Mutating a nanobody against a hemerythrin-like protein

The target is a hemerythrin-like domain-containing protein from Candidatus Moranbacteria.

Target sequence: MNREIIIELKDEHRRIITLLNEVDMNGSQEKVKELILALQGIVVQHLHKEDTLIYPELLHSKNESIIMLGNGFLHSMTEYSVIFVDVTRRILESTNQFDSLLKEDYKKIKDKIKDRIFIEEKALFPVYEGLGEKQL

Starting nanobody sequence: QVKLEESGGGLVQAGGSLRLSCAASGRTFSNLFIGWFRQTPGKERELVAAIALGFDFTHYADSVKGRFTISRDNAKSTVYLQMNSLKPEDTAVYYCAALDFAANWAYWGPGTQVTVSS

Structure prediction before any mutation:
């Protein structure tokens, strides 16, 4: 029974959303880079917790539909992770003002992360919590 | 809360192709996947293919991988199953179904017959 891990993951989601919204790509580059470093730290640890504590339980379920759901979430997480790493690296390595392409790419990954968080809280986490009650 | 209706079944010779359609209406945001199942008389339904509604992911049974392709058209609220290189063992009633957020296949279409002659 790991309700405590779901509480932690949801708290991290709120912190991630707060950091994402605080980034102003038209503002101070120093402030943006500071926020992006904080965001990278929390996202890396968040994904590690999901990868080690959440997904194994879904993928080893006896329920074929839960396995399929786990594989789907894990597959799409890899796609978003690659984009996140690329965009944050380009921000941190910038020596000039952020160009319009980088600003657009940031908005896209911010929106994708928010959509991902919504589906995790709506579906992934409740399914995980249900495994502790039904899988004996 | 979601209503599903299949179309496009019929009779086809072995090696041929068919395209099934699953029209979805109602509250699709409450569902994670749309899937295609098939059933032969006296056997349980088996999952053939599924497509996620909220992210880019598809799933196929081993028996159809490489021959069948699932896709969706969000503007038409329709999921398609393109079936190529059909074999007599693909003969079945094909059902469209929706997986809810509790990981239950809770909503089903009425089914469409696919018959593959040798």

All structures and outcomes described here are computed predictions, and none has been checked by experiment.

Round 1. The starting nanobody is the first reference, and F55I/W105F changes two of its aromatic residues (numbering is sequential along each chain). Phe55 in CDR2 rests against target Gly72, Phe73 and Ser76, while Trp105 in CDR3 hydrogen-bonds to target Ser65 and covers Met68. Relative to the reference, F55I/W105F is predicted to bind worse and is dropped. No reliable binding geometry emerges. Phenylalanine lacks the indole NH donor, which may matter, but the two mutations are not separated.

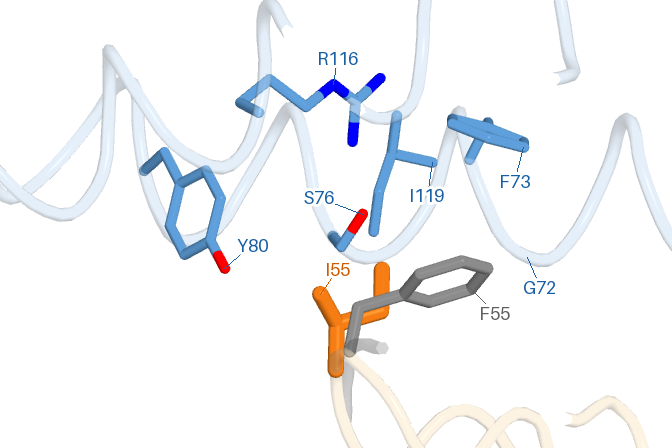
F55I overlaid on the reference pose, with the old side chain gray, the new one orange and target residues, including Gly72, Phe73 and Ser76, blue. Dashes in these pictures mark polar contacts in a single prediction; the text counts only contacts that most of the models share.

Round 2. L32P replaces a CDR1 leucine that contacts target Leu69 and Ala123. Carrying L32P, the binder forms a weaker predicted interaction than the reference, so leucine stays. The variant's position on the target is uncertain. Proline has less reach and restricts the backbone, and either property could disturb this hydrophobic contact.

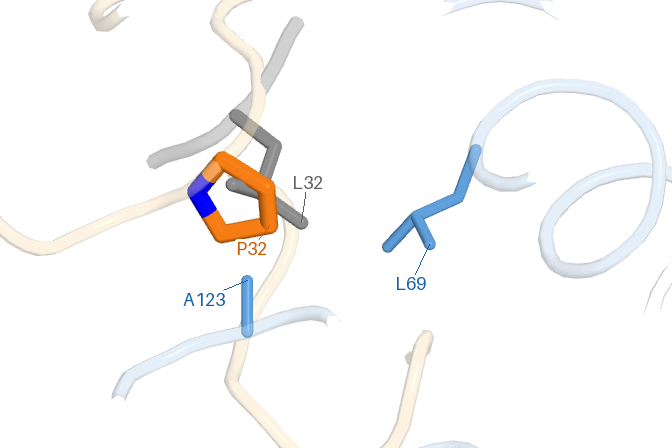
L32P beside target Leu69 and Ala123.

Round 3. W105S alters only the binder tryptophan that meets target Ser65 and Met68. The predicted result is poorer binding, and the reference stands. Although the new contacts cannot be assigned, serine is presumably too short to preserve the hydrogen bond or cover the methionine.

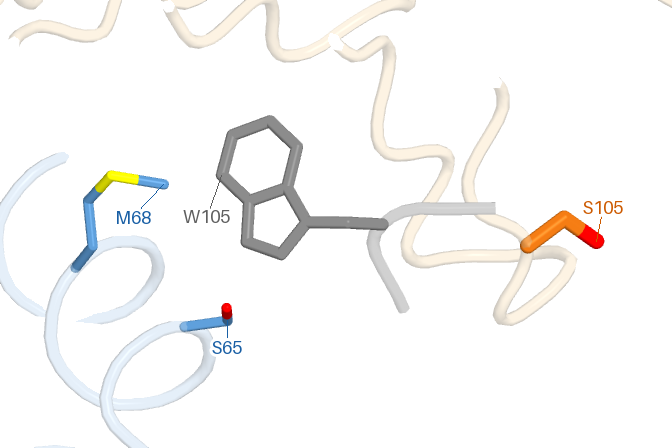
W105S superimposed on the reference pose near target Ser65 and Met68.

Round 4. G54A/L99F enlarges two peripheral binder residues: Gly54 in CDR2 grazes target Ile119, and Leu99 in CDR3 brushes target Ser65 and Met68. Set against the reference, the variant has inferior computed binding and is discarded. It adopts no dependable pose. Added bulk may crowd the interface, though neither mutation can be singled out.

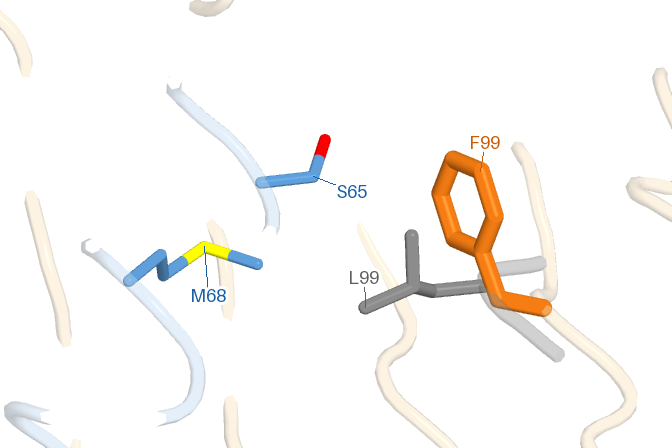
L99F overlaid on the reference pose beside target Ser65 and Met68.

Round 5. F57T/F101Y changes Phe57 in CDR2, which lies across target Asn71, Gly72 and His75, and Phe101 in CDR3, which meets target Lys122 and Ala123. The pair is predicted to reduce affinity and is not kept. The complex is too uncertain to read. A helical glycine leaves a shallow surface suited to a flat ring, so threonine may leave target Gly72 poorly covered.

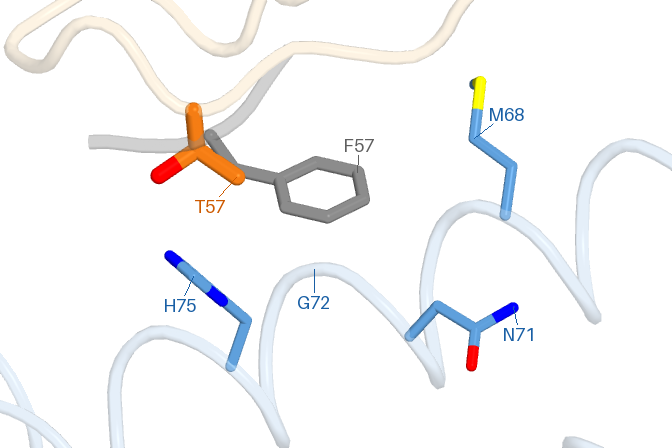
F57T placed on the reference pose with target Asn71, Gly72 and His75.

Round 6. F57V/H59K replaces the same binder ring over target Gly72, along with His59 in CDR2, which touches target Met68. Following these mutations, the modelled complex shows impaired binding, and the reference is unchanged. No clear arrangement is found. Valine offers less surface than phenylalanine, and lysine brings charge toward a nonpolar side chain, so both may contribute.

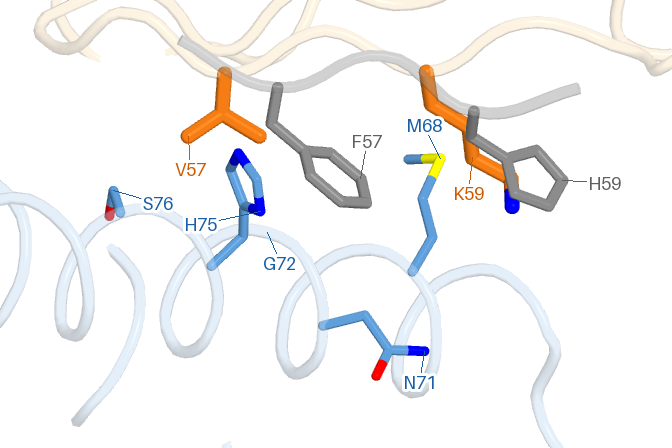
F57V/H59K near target Met68, Asn71, Gly72 and His75.

Round 7. L32D/F55S puts polar residues in place of binder Leu32, next to target Leu69 and Ala123, and binder Phe55, next to target Gly72, Phe73 and Ser76. This variant is expected to bind worse than the reference and is set aside. Its contacts are unresolved, but burying aspartate against a hydrophobic patch would plausibly be costly.

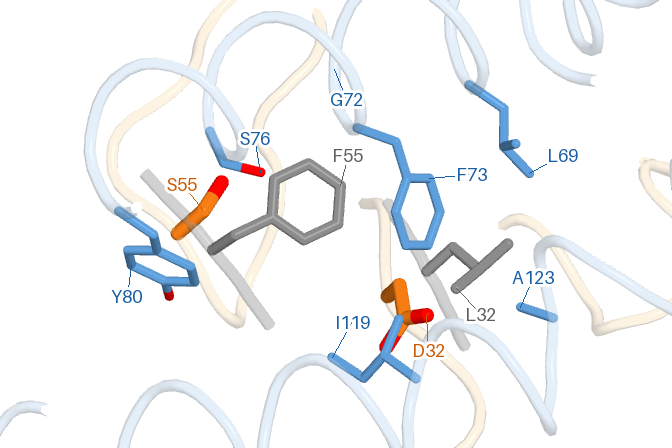
L32D/F55S overlaid on the reference pose among target Leu69, Gly72, Phe73, Ser76 and Ala123.

Round 8. D56Y/F57I/F101S replaces Asp56 in CDR2, which sits near the similarly charged target Glu79, and the binder rings that cover target Gly72 and Lys122. With these mutations, the binder's expected interaction is weaker than that of the reference, which is retained. The variant cannot be placed with confidence. Losing two aromatic contacts may outweigh any relief of repulsion.

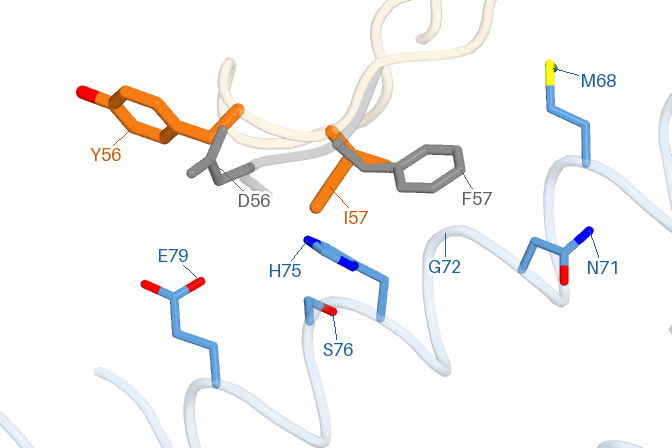
D56Y/F57I superimposed on the reference pose near target Asn71, Gly72, His75 and Glu79.

Round 9. F57W/F101W/A102P enlarges those two binder rings and changes Ala102 in CDR3, which lightly touches target Val127. The prediction is poorer binding, and none of the three is adopted. No trustworthy pose results. The tryptophans may be too large, or proline may distort the loop.

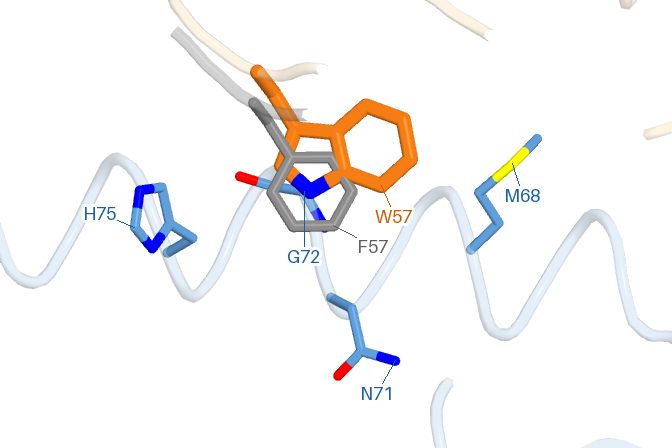
F57W beside target Met68, Asn71, Gly72 and His75.

Round 10. F33N exchanges a CDR1 ring that leans on target Met68 for a small amide. Compared with the reference, its modelled binding is inferior, so Phe33 remains. The new geometry is unclear, but methionine generally pairs well with aromatic rings, and asparagine probably cannot supply that nonpolar contact.

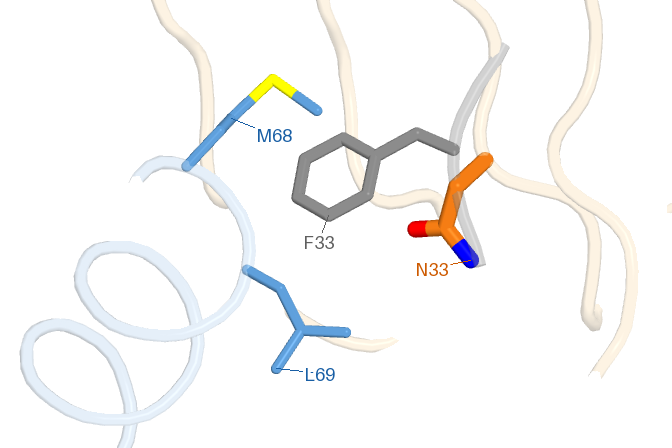
F33N placed on the reference pose beside target Met68 and Leu69.

Round 11. D56Q neutralizes the binder aspartate near target Glu79. The mutation is predicted to be roughly affinity-neutral and is not carried forward. Gln56 makes only marginal contact with target His75 and Glu79. The original repulsion seems to cost little, perhaps because water screens it.

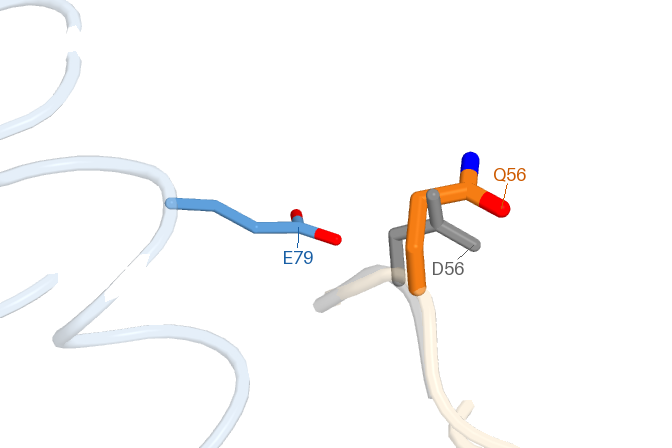
D56Q near target Glu79.

Round 12. G54S adds a small polar side chain where binder Gly54 grazes target Ile119. Following G54S, the complex shows greatly improved predicted binding, and the variant becomes the reference. Ser54 still only skims Ile119, but binder Leu32 now settles against that target residue. Serine is less flexible than glycine, so it may steady CDR2 and help the neighboring loop seat itself.

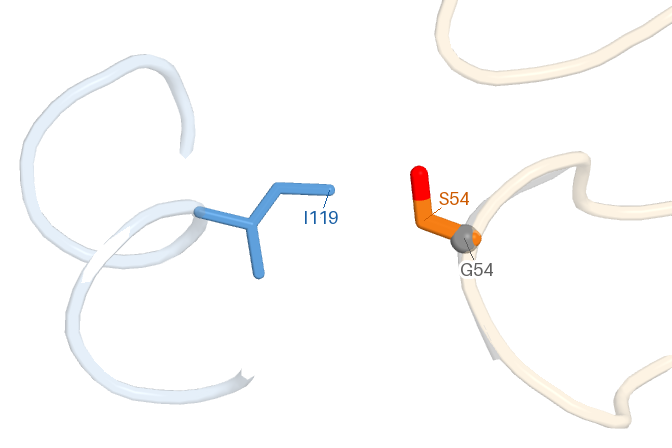
G54S beside target Ile119.

Round 13. F33W/F55N/A102I alters all three binder loops: Phe33 against target Met68, Phe55 against target Gly72, Phe73 and Ser76, and Ala102 at the edge of target Val127. Relative to the G54S reference, it is predicted to bind far worse and is rejected. No convincing complex forms in the model. Tryptophan may overfill the space beside Met68, although the other mutations could share responsibility.

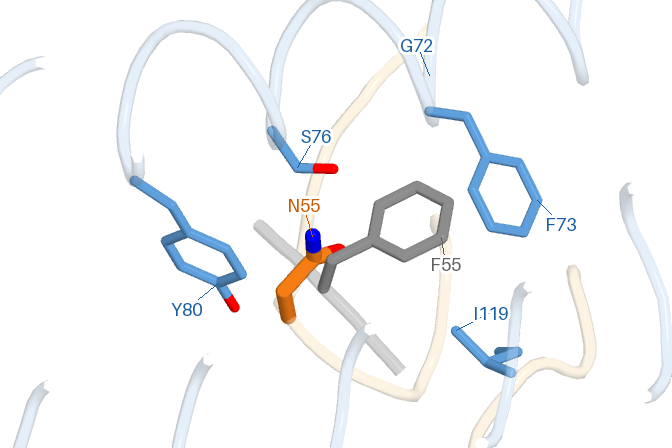
F55N overlaid on the reference pose near target Gly72, Phe73 and Ser76.

Round 14. S30D/N31L changes two CDR1 residues that have no persistent contact with the target. Carrying this pair, the binder forms a stronger computed interaction than the reference, and both mutations join G54S in a new reference. Neither Asp30 nor Leu31 engages the target consistently, so the contacts do not explain the gain.

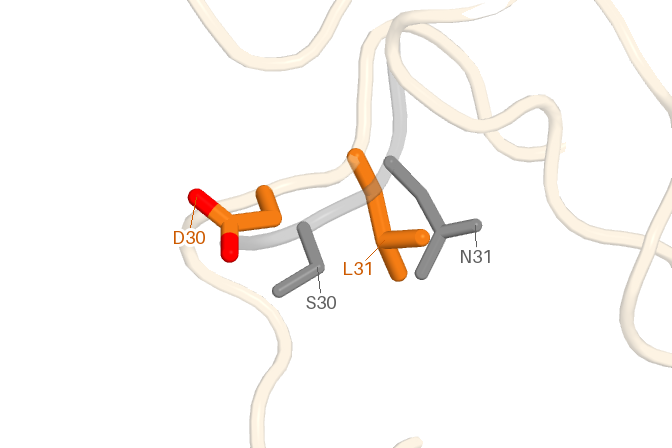
S30D/N31L, with no target residue close enough to be drawn.

Round 15. F55D/F101Y/A102S replaces binder Phe55, over target Gly72, Phe73 and Ser76; binder Phe101, now against target Ile119, Lys122 and Ala123; and binder Ala102, close to target Val127. The predicted result is improved binding, and this variant becomes the reference. Tyr101 lies against target Phe118, Ile119 and Lys122, and Ser102 hydrogen-bonds to Lys122. Binder framework residue Leu47 gains contact with target Glu64 and Met68, binder His59 also reaches Glu64, and binder Leu32 leaves target Ala123. Asp55 sits near the like charge of target Glu79. The binder appears to shift into a fit that offsets the lost ring, but no single mutation can be credited. Since F101Y is accommodated here, F57T looks the likelier problem in round 5, although the backgrounds differ.

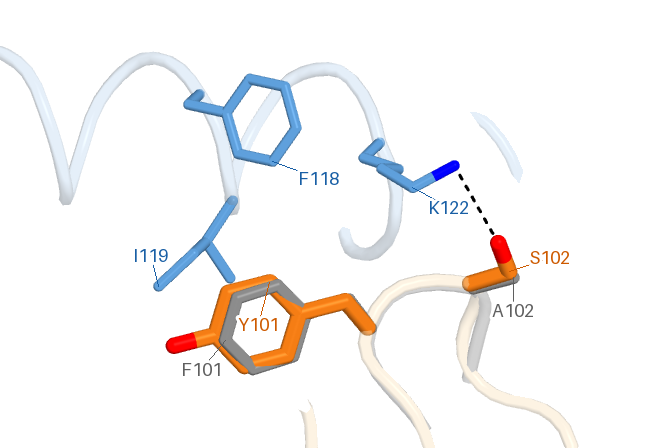
F101Y/A102S beside target Phe118, Ile119 and Lys122, with the previous binder overlaid on the new pose.

The best design overall carries S30D/N31L/G54S/F55D/F101Y/A102S. It is predicted to bind far better than the starting nanobody, and its interface is modelled with confidence.

Final sequence: QVKLEESGGGLVQAGGSLRLSCAASGRTFDLLFIGWFRQTPGKERELVAAIALSDDFTHYADSVKGRFTISRDNAKSTVYLQMNSLKPEDTAVYYCAALDYSANWAYWGPGTQVTVSS

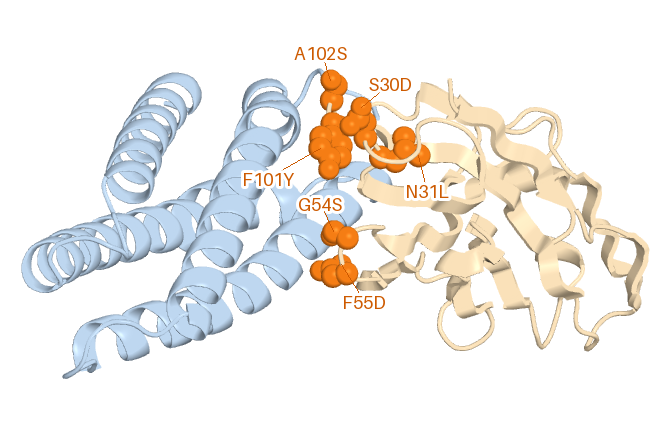
The whole final complex, with the target pale blue, the binder pale orange and side chains that differ from the start as orange spheres.

The predictions favor a binder that surrounds target Met68 with largely nonpolar surface, supplied by Phe33, Leu47, Ala50, His59 and Trp105. Hydrogen bonds from binder Trp105 to target Ser65 and from binder His59 to target Glu64 border this cluster. Single mutations support keeping aromatic residues at binder positions 33 and 105 and leucine at 32, which ends up against target Ile119. Phenylalanine also appears preferred at binder position 57, over target Gly72, although it is only ever changed in combination.

Around target Phe118, Ile119 and Lys122, the predictions favor serine at binder position 54, the clearest individual gain, and tyrosine at 101 with a small hydrogen-bonding residue at 102. In that setting binder position 55 need not be aromatic, and neutralizing Asp56 offers little in the starting design. The predictions disfavor proline at 32 and small polar residues at 33 or 105 and, less certainly, charge at 32 or tryptophan at 33, 57 or 101.